# Substitutions in a minibinder against a DinB family protein

The starting design is a 90-residue, four-helix minibinder that lies against a mostly helical surface of its target, a DinB family protein from Planctomycetaceae. Nothing here was measured: all structures and effects on binding are computed predictions.

Target sequence: MKVQDAIKAAGVVPGFLWKAYIEDLTDDDMMVRPVEGANHIKWQIGHILVSQVGLVEAVCPGKMPALPEDFADAYTKETASSDDPSAFDSKEDLIRIADEQAAAINAIVDGLSDEELEKPMPEKFQRFGPDVAHLFAFLPSHWTMHAGQWAIIRRKLGKPPLF

Starting design: SDYLSKEEYLEFFELLIKFAKKVGKDKLFKAMEKVAKELGDEESFKAFRKAFEETGGPYLTPGETAIFFYGAIQANPKLMKKFMKFAKKQ

A model of the two together, with the target as the first chain:
Amino acid sequence: MKVQDAIKAAGVVPGFLWKAYIEDLTDDDMMVRPVEGANHIKWQIGHILVSQVGLVEAVCPGKMPALPEDFADAYTKETASSDDPSAFDSKEDLIRIADEQAAAINAIVDGLSDEELEKPMPEKFQRFGPDVAHLFAFLPSHWTMHAGQWAIIRRKLGKPPLF
Amino acid sequence: SDYLSKEEYLEFFELLIKFAKKVGKDKLFKAMEKVAKELGDEESFKAFRKAFEETGGPYLTPGETAIFFYGAIQANPKLMKKFMKFAKKQ
């Protein structure tokens, strides 16, 4: 099995999990925090989308689709405390952008040779793995880390457990 | 895609639950907080950990708990290696 196929396969379960957790949530539900001081779902998704562009562009410049103008300004440490729904993108738009990034990431991985995947990460990004392949393998885990919090939100909303 | 059957998913979650119990919640939360710090999310995850330990754990299903800690295992190469070794022994 090719490394490219293994990297894409590692993203399938995390991709299913985060979408399943929010499928039956309204746009307003996406503003609920799991606990006081933790971030709401809209901020968490927006933050992941900004992070994925930054990480992928560091190793594959020019390959990620651009985020909407001023998108990143809505998802910063300063905005994390905001409960104003109008300050954040809709559930529908966040999912649309996430789907675009997921498709682009898979296409990028398919287009990388084994030699390109084995290139070392720049030192400042080596915490995400020693090489380009490990960076791409890391990306789904960021989604899973956040989606794990959403079980608490579902319980607060009276939603049935998924698993 | 069709990578795992339903039965294989259930076996995978059972292995995650057993492994999470062996490692312990404290180590798994610390591993999550390290990755969250590198991603700029540390304070949010610390708040979540506090609430999980005070209230959230008792009413999550074993599967929800396993999925929550799966993120920590995935994001930490040392934990992933330990999980794979544990899984081979069953």

Binder helix 4 runs along the target from Phe138 to Arg155, where binder Glu64 forms a salt bridge. The preceding loop holds target Ala151, Ile152 and the tail residues Pro161 and Phe163. Helices 2 and 3 cover a patch around target His47, Met145 and His146, while binder Tyr3 and Tyr9 touch target Ala9 and Val13, respectively.

## 1. Tyr70Leu

Tyr70Leu leaves predicted binding about the same. Either side chain rests against target Thr144 from helix 4, so the ring and hydroxyl appear dispensable. Binder Val or Ile packing nearby is little disturbed, with Ile67 also reaching target Tyr21. The starting design is retained.

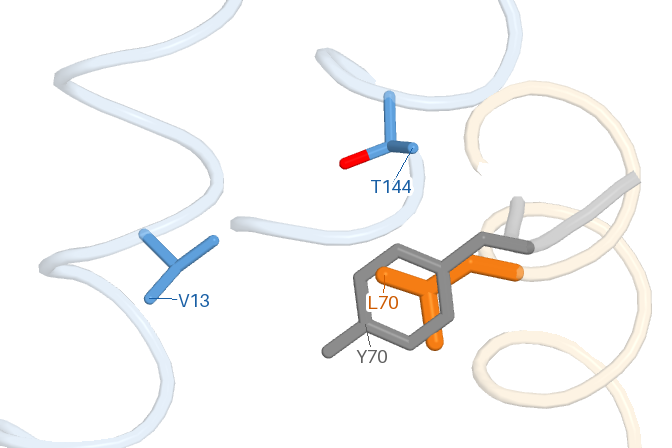
Tyr70Leu, with the old side chain in gray, the new one in orange, and target Val13 and Thr144 in blue. In every panel, a dashed line is a polar contact in that particular model; some don't hold up in repeat predictions, and the text doesn't count them.

## 2. Tyr3Asp

Tyr3Asp is expected to neither help nor hurt, and is set aside. The pose shifts, and this loop position trades target Ala9 for Ala6. Helix 1 gains contacts with target Ala9, Ala10 and Val12 but loses one with Val13, and binder Val35 leaves target Phe138 and Met145. The gains and losses may cancel.

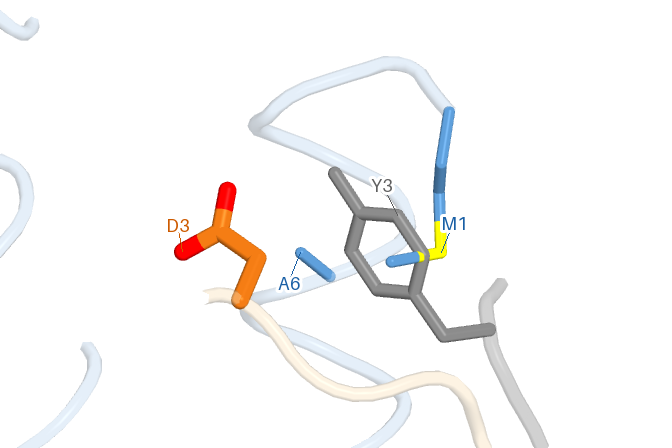
Tyr3Asp near target Met1 and Ala6, with the old binder laid onto the new pose.

## 3. Met32Ser, Ala36Leu and Glu64Met

Together, Met32Ser, Ala36Leu and Glu64Met are predicted to impair binding. The mutant cannot be placed reliably on the target, so its contacts are unknown. Methionine cannot keep the salt bridge from Glu64 to target Arg155, which is one plausible cause. The other two positions only grazed target Met145, but changing them could disturb helix 2.

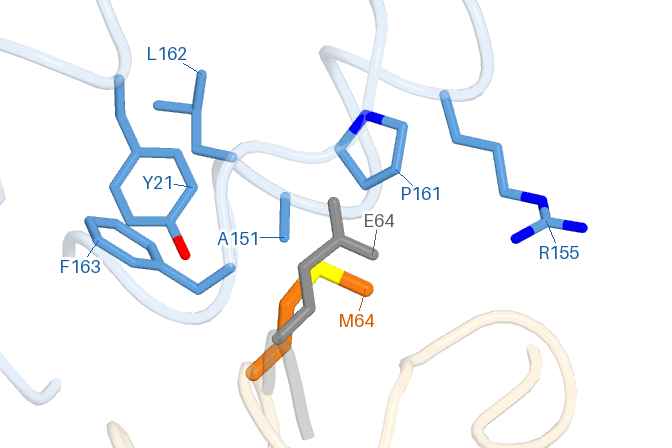
Glu64Met with target Tyr21, Ala151, Arg155 and Pro161 to Phe163.

## 4. Tyr9Gln, Ile67Val and Tyr70Leu

The mutant carrying Tyr9Gln, Ile67Val and Tyr70Leu outperforms the start in silico and becomes the best design so far. In a shifted pose, position 9 moves from target Val13 to Ala9 and Ala10. Val67 keeps target Phe163 and exchanges Leu17 for Tyr21, while Leu70 stays on target Thr144.

The binder's N-terminal loop gains target Met1, Val3 and Ala6 as helix 2 gives up contacts. Smaller side chains may let the binder settle differently, though no single substitution can be credited.

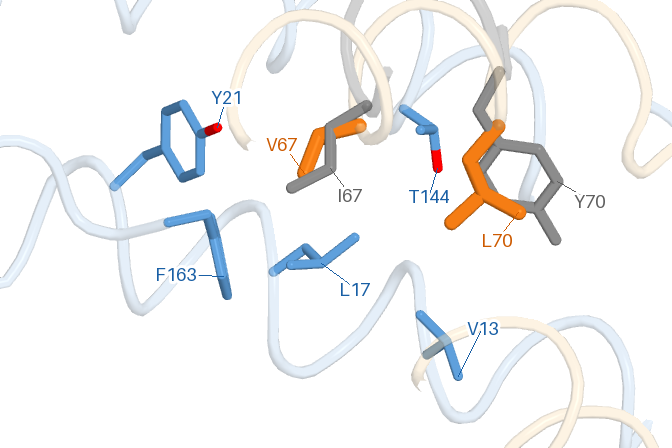
Ile67Val and Tyr70Leu among target Val13, Leu17, Tyr21, Thr144 and Phe163.

## 5. Lys21Ile

With Lys21Ile, the modelled interaction gets weaker. The helix 1 lysine brushed target Phe163, whereas isoleucine finds no lasting contact, and binder Tyr3 loses target Val3. A long, positively charged side chain may suit the end of the target chain better than a short, branched one.

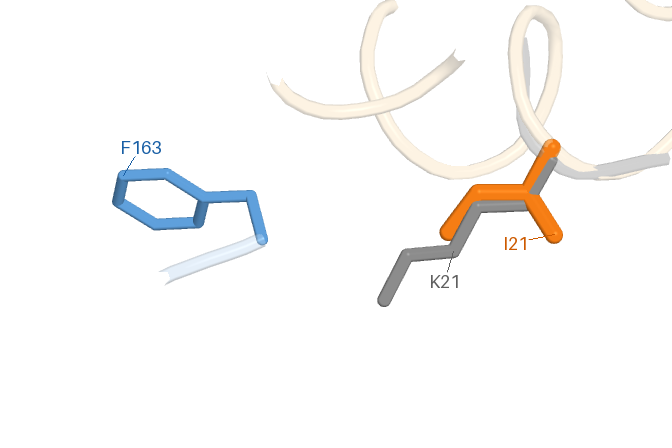
Lys21Ile with target Phe163.

## 6. Thr55Leu

Thr55Leu is predicted to improve binding and is carried forward. Threonine in helix 3 only skimmed target Val35 and Ile152, while leucine sits against target Gln149. Its longer nonpolar side chain probably fills space that threonine left open, outweighing a lost contact between binder Ile17 and target Phe163.

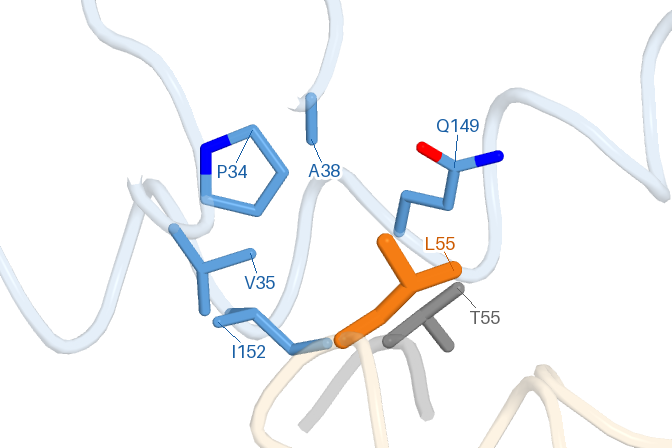
Thr55Leu beside target Pro34, Val35, Ala38, Gln149 and Ile152.

## 7. Leu10Tyr, Leu60Ile and Glu64Asn

Combining Leu10Tyr, Leu60Ile and Glu64Asn is expected to hurt binding badly. Asn64 hydrogen-bonds to target Tyr21 but lacks the salt bridge to Arg155 and the contact with Pro161. Ile60 scarcely reaches target Ala151 and Ile152, where leucine was well seated. Tyr10 loses leucine's light contacts, and the pose shifts. Losing the grip around target Arg155 is a likely cause, although the three effects cannot be separated.

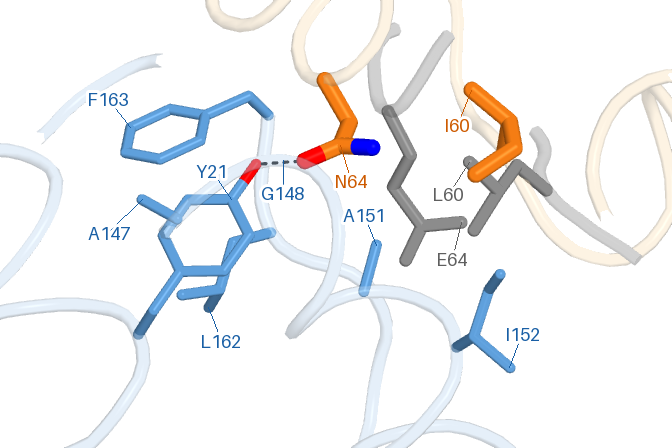
Glu64Asn and Leu60Ile with target residues including Tyr21, Ala151, Ile152 and Phe163.

## 8. Leu28Phe and Phe48Met

The mutant with Leu28Phe and Phe48Met is expected to be a much stronger binder, and it becomes the best design so far. Neither new residue touches the target consistently, and of the old pair only Phe48 grazed it, at Met145. Elsewhere, binder Leu55 gains target Pro34 and binder Gln74 packs against target Thr144. These contacts hardly explain so large an effect; altered packing within the binder may contribute.

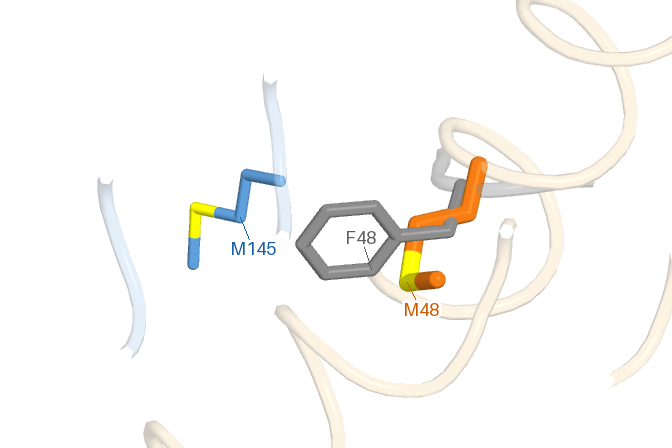
Phe48Met with target Met145.

## 9. Leu10Val and Ala75Glu

Leu10Val with Ala75Glu underperforms the best design so far in silico. Val10 retains only a faint contact with target Val13. Glu75 stays on target Phe138 and adds a hydrogen bond to Ser141, but binder Gln74 loses that serine and binder Leu55 loses target Pro34. The new bond may not repay the cost of placing a charge against a nonpolar ring.

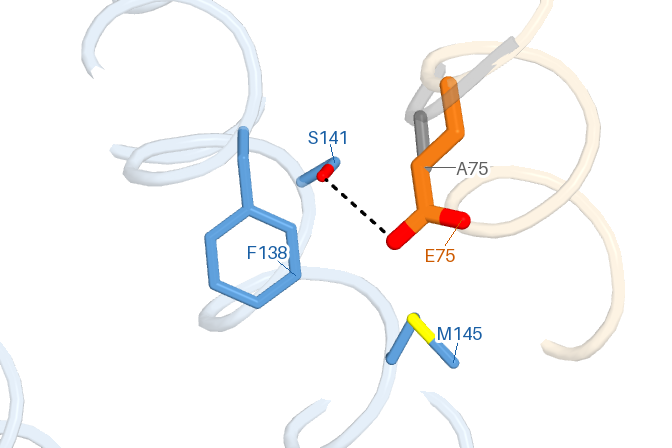
Ala75Glu facing target Phe138, Ser141 and Met145.

## 10. Ala75Leu

Ala75Leu is predicted to impair binding. Leucine touches target Ser141 as well as Phe138, and binder Gln74 again loses the serine. Since charged and nonpolar replacements share this loss, size is the likelier problem: alanine seems to leave its neighbor room.

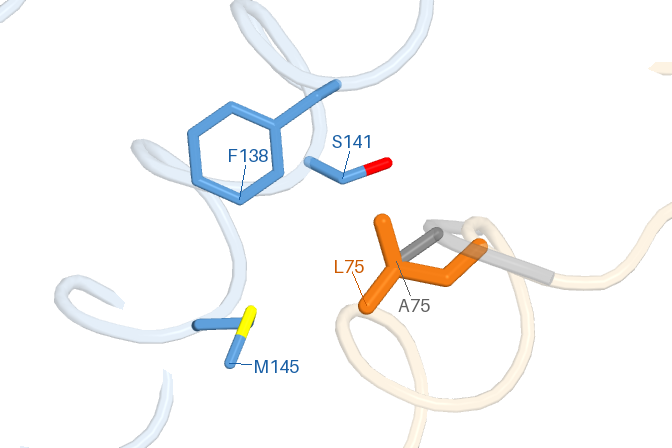
Ala75Leu facing target Phe138, Ser141 and Met145.

## 11. Tyr3Phe, Asp26Glu and Tyr59Asn

With Tyr3Phe, Asp26Glu and Tyr59Asn, the modelled interaction gets stronger, and all three are kept. Phe3 retains target Val3 and Ala6 and adds Ala133, His134 and Ala137, while binder Asp2 gains a hydrogen bond to that histidine. Dropping the hydroxyl may help the ring enter this largely nonpolar site.

Position 26 remains off the interface, and position 59 still bonds to target Arg155 through the backbone. The contacts thus point to Phe3, although it is not tested alone.

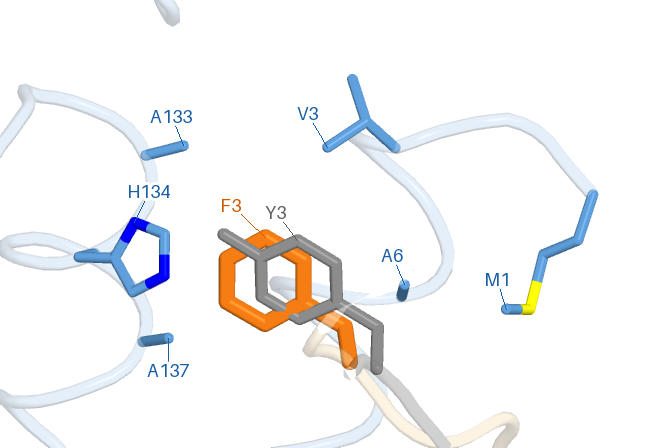
Tyr3Phe among target Met1, Val3, Ala6, Ala133, His134 and Ala137.

## 12. Phe3His and Ala72Pro

The pair Phe3His and Ala72Pro is expected to hurt. The smaller, more polar histidine loses target Val3 and Ala137. Pro72 just skims target Met145, as alanine did, but proline can distort a helix, and nearby binder Gln74 loses target Ser141. Either substitution could be responsible.

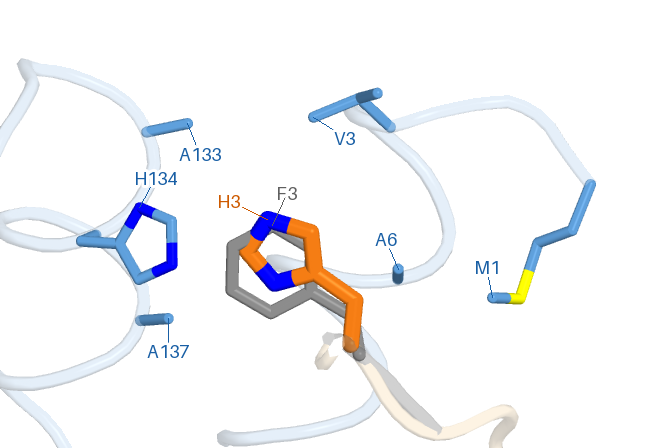
Phe3His among target Met1, Val3, Ala6, Ala133, His134 and Ala137.

## 13. Gln9Asn and Leu55Ala

Gln9Asn plus Leu55Ala gives what is expected to be a weaker binder. Both side chains shorten, leaving only glancing contacts where Gln9 met target Ala9 and Leu55 met target Pro34 and Gln149. This fits a need for reach at position 55, though position 9 may share the blame.

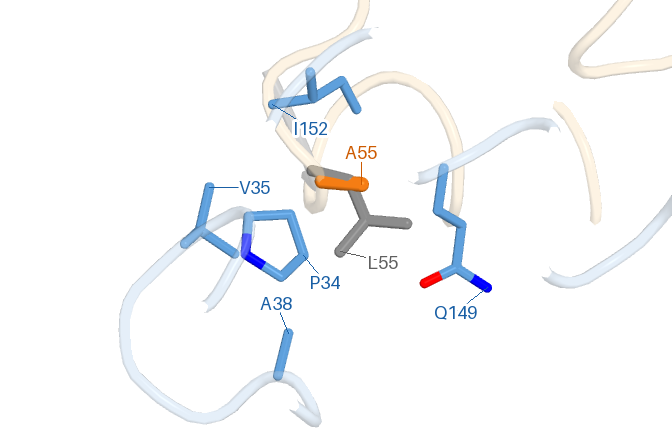
Leu55Ala beside target Pro34, Val35, Ala38, Gln149 and Ile152.

## 14. Phe13Ile and Gly71Arg

Phe13Ile and Gly71Arg together are predicted to impair binding severely. No dependable pose emerges, so any explanation rests on the old contacts. Phe13 spanned target Val13, Phe16 and Phe163, an aromatic-rich patch that isoleucine may not fill. Gly71 lay close to target Ser141, Thr144 and Met145, where arginine probably lacks room.

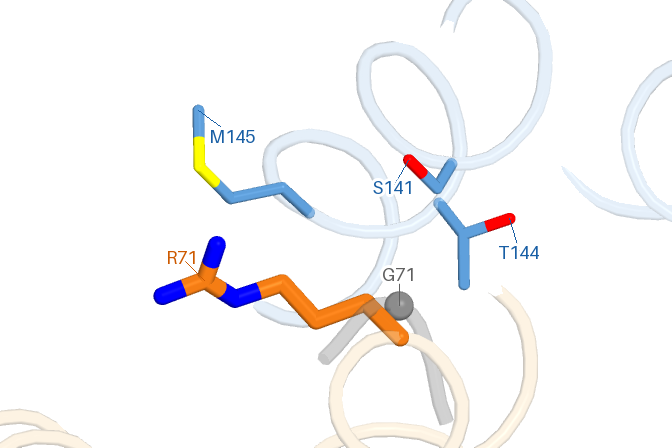
Gly71Arg with target Ser141, Thr144 and Met145.

## 15. Ser5Asn

Ser5Asn makes little difference in silico and is not adopted. Both small polar residues lie against target Met1, and an added contact between binder Val67 and target Tyr21 brings no evident benefit.

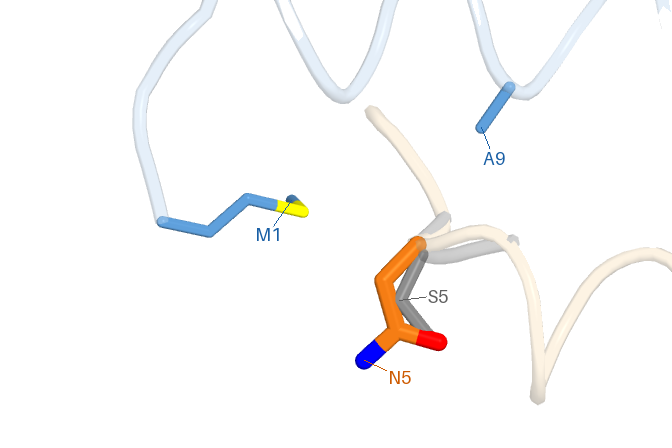
Ser5Asn near target Met1 and Ala9.

## The final design and what the target favors

Mutant 11 is the best overall and is expected to bind far more strongly than the start, with a confidently predicted interface. It carries Tyr3Phe, Tyr9Gln, Asp26Glu, Leu28Phe, Phe48Met, Thr55Leu, Tyr59Asn, Ile67Val and Tyr70Leu.

Final design: SDFLSKEEQLEFFELLIKFAKKVGKEKFFKAMEKVAKELGDEESFKAMRKAFEELGGPNLTPGETAVFFLGAIQANPKLMKKFMKFAKKQ

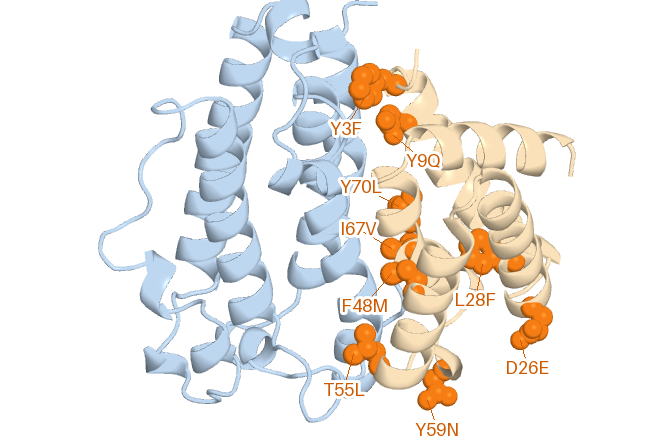
The final complex, with the target in pale blue, the binder in pale orange and side chains that differ from the start as orange spheres.

The predictions favor an interface carried by the N-terminal loop, helix 1 and the stretch from position 55 through helix 4. They favor phenylalanine at binder position 3, between target Val3 and Ala137, and at 13, against target Phe16 and Phe163. Leucine suits position 55, by target Gln149, and position 60, by target Ile152. Glutamate at 64 pairs with target Arg155, and glutamine at 74 hydrogen-bonds to target Thr144 while touching Ser141. Away from the interface, binder Phe28 and Met48 are favored as a pair.

Single substitutions argue against isoleucine at 21 and a bulky residue at 75. Combined substitutions suggest, less certainly, avoiding loss of the charge at 64, shorter side chains at 9 and 55, bulk at 71 and proline within helix 4.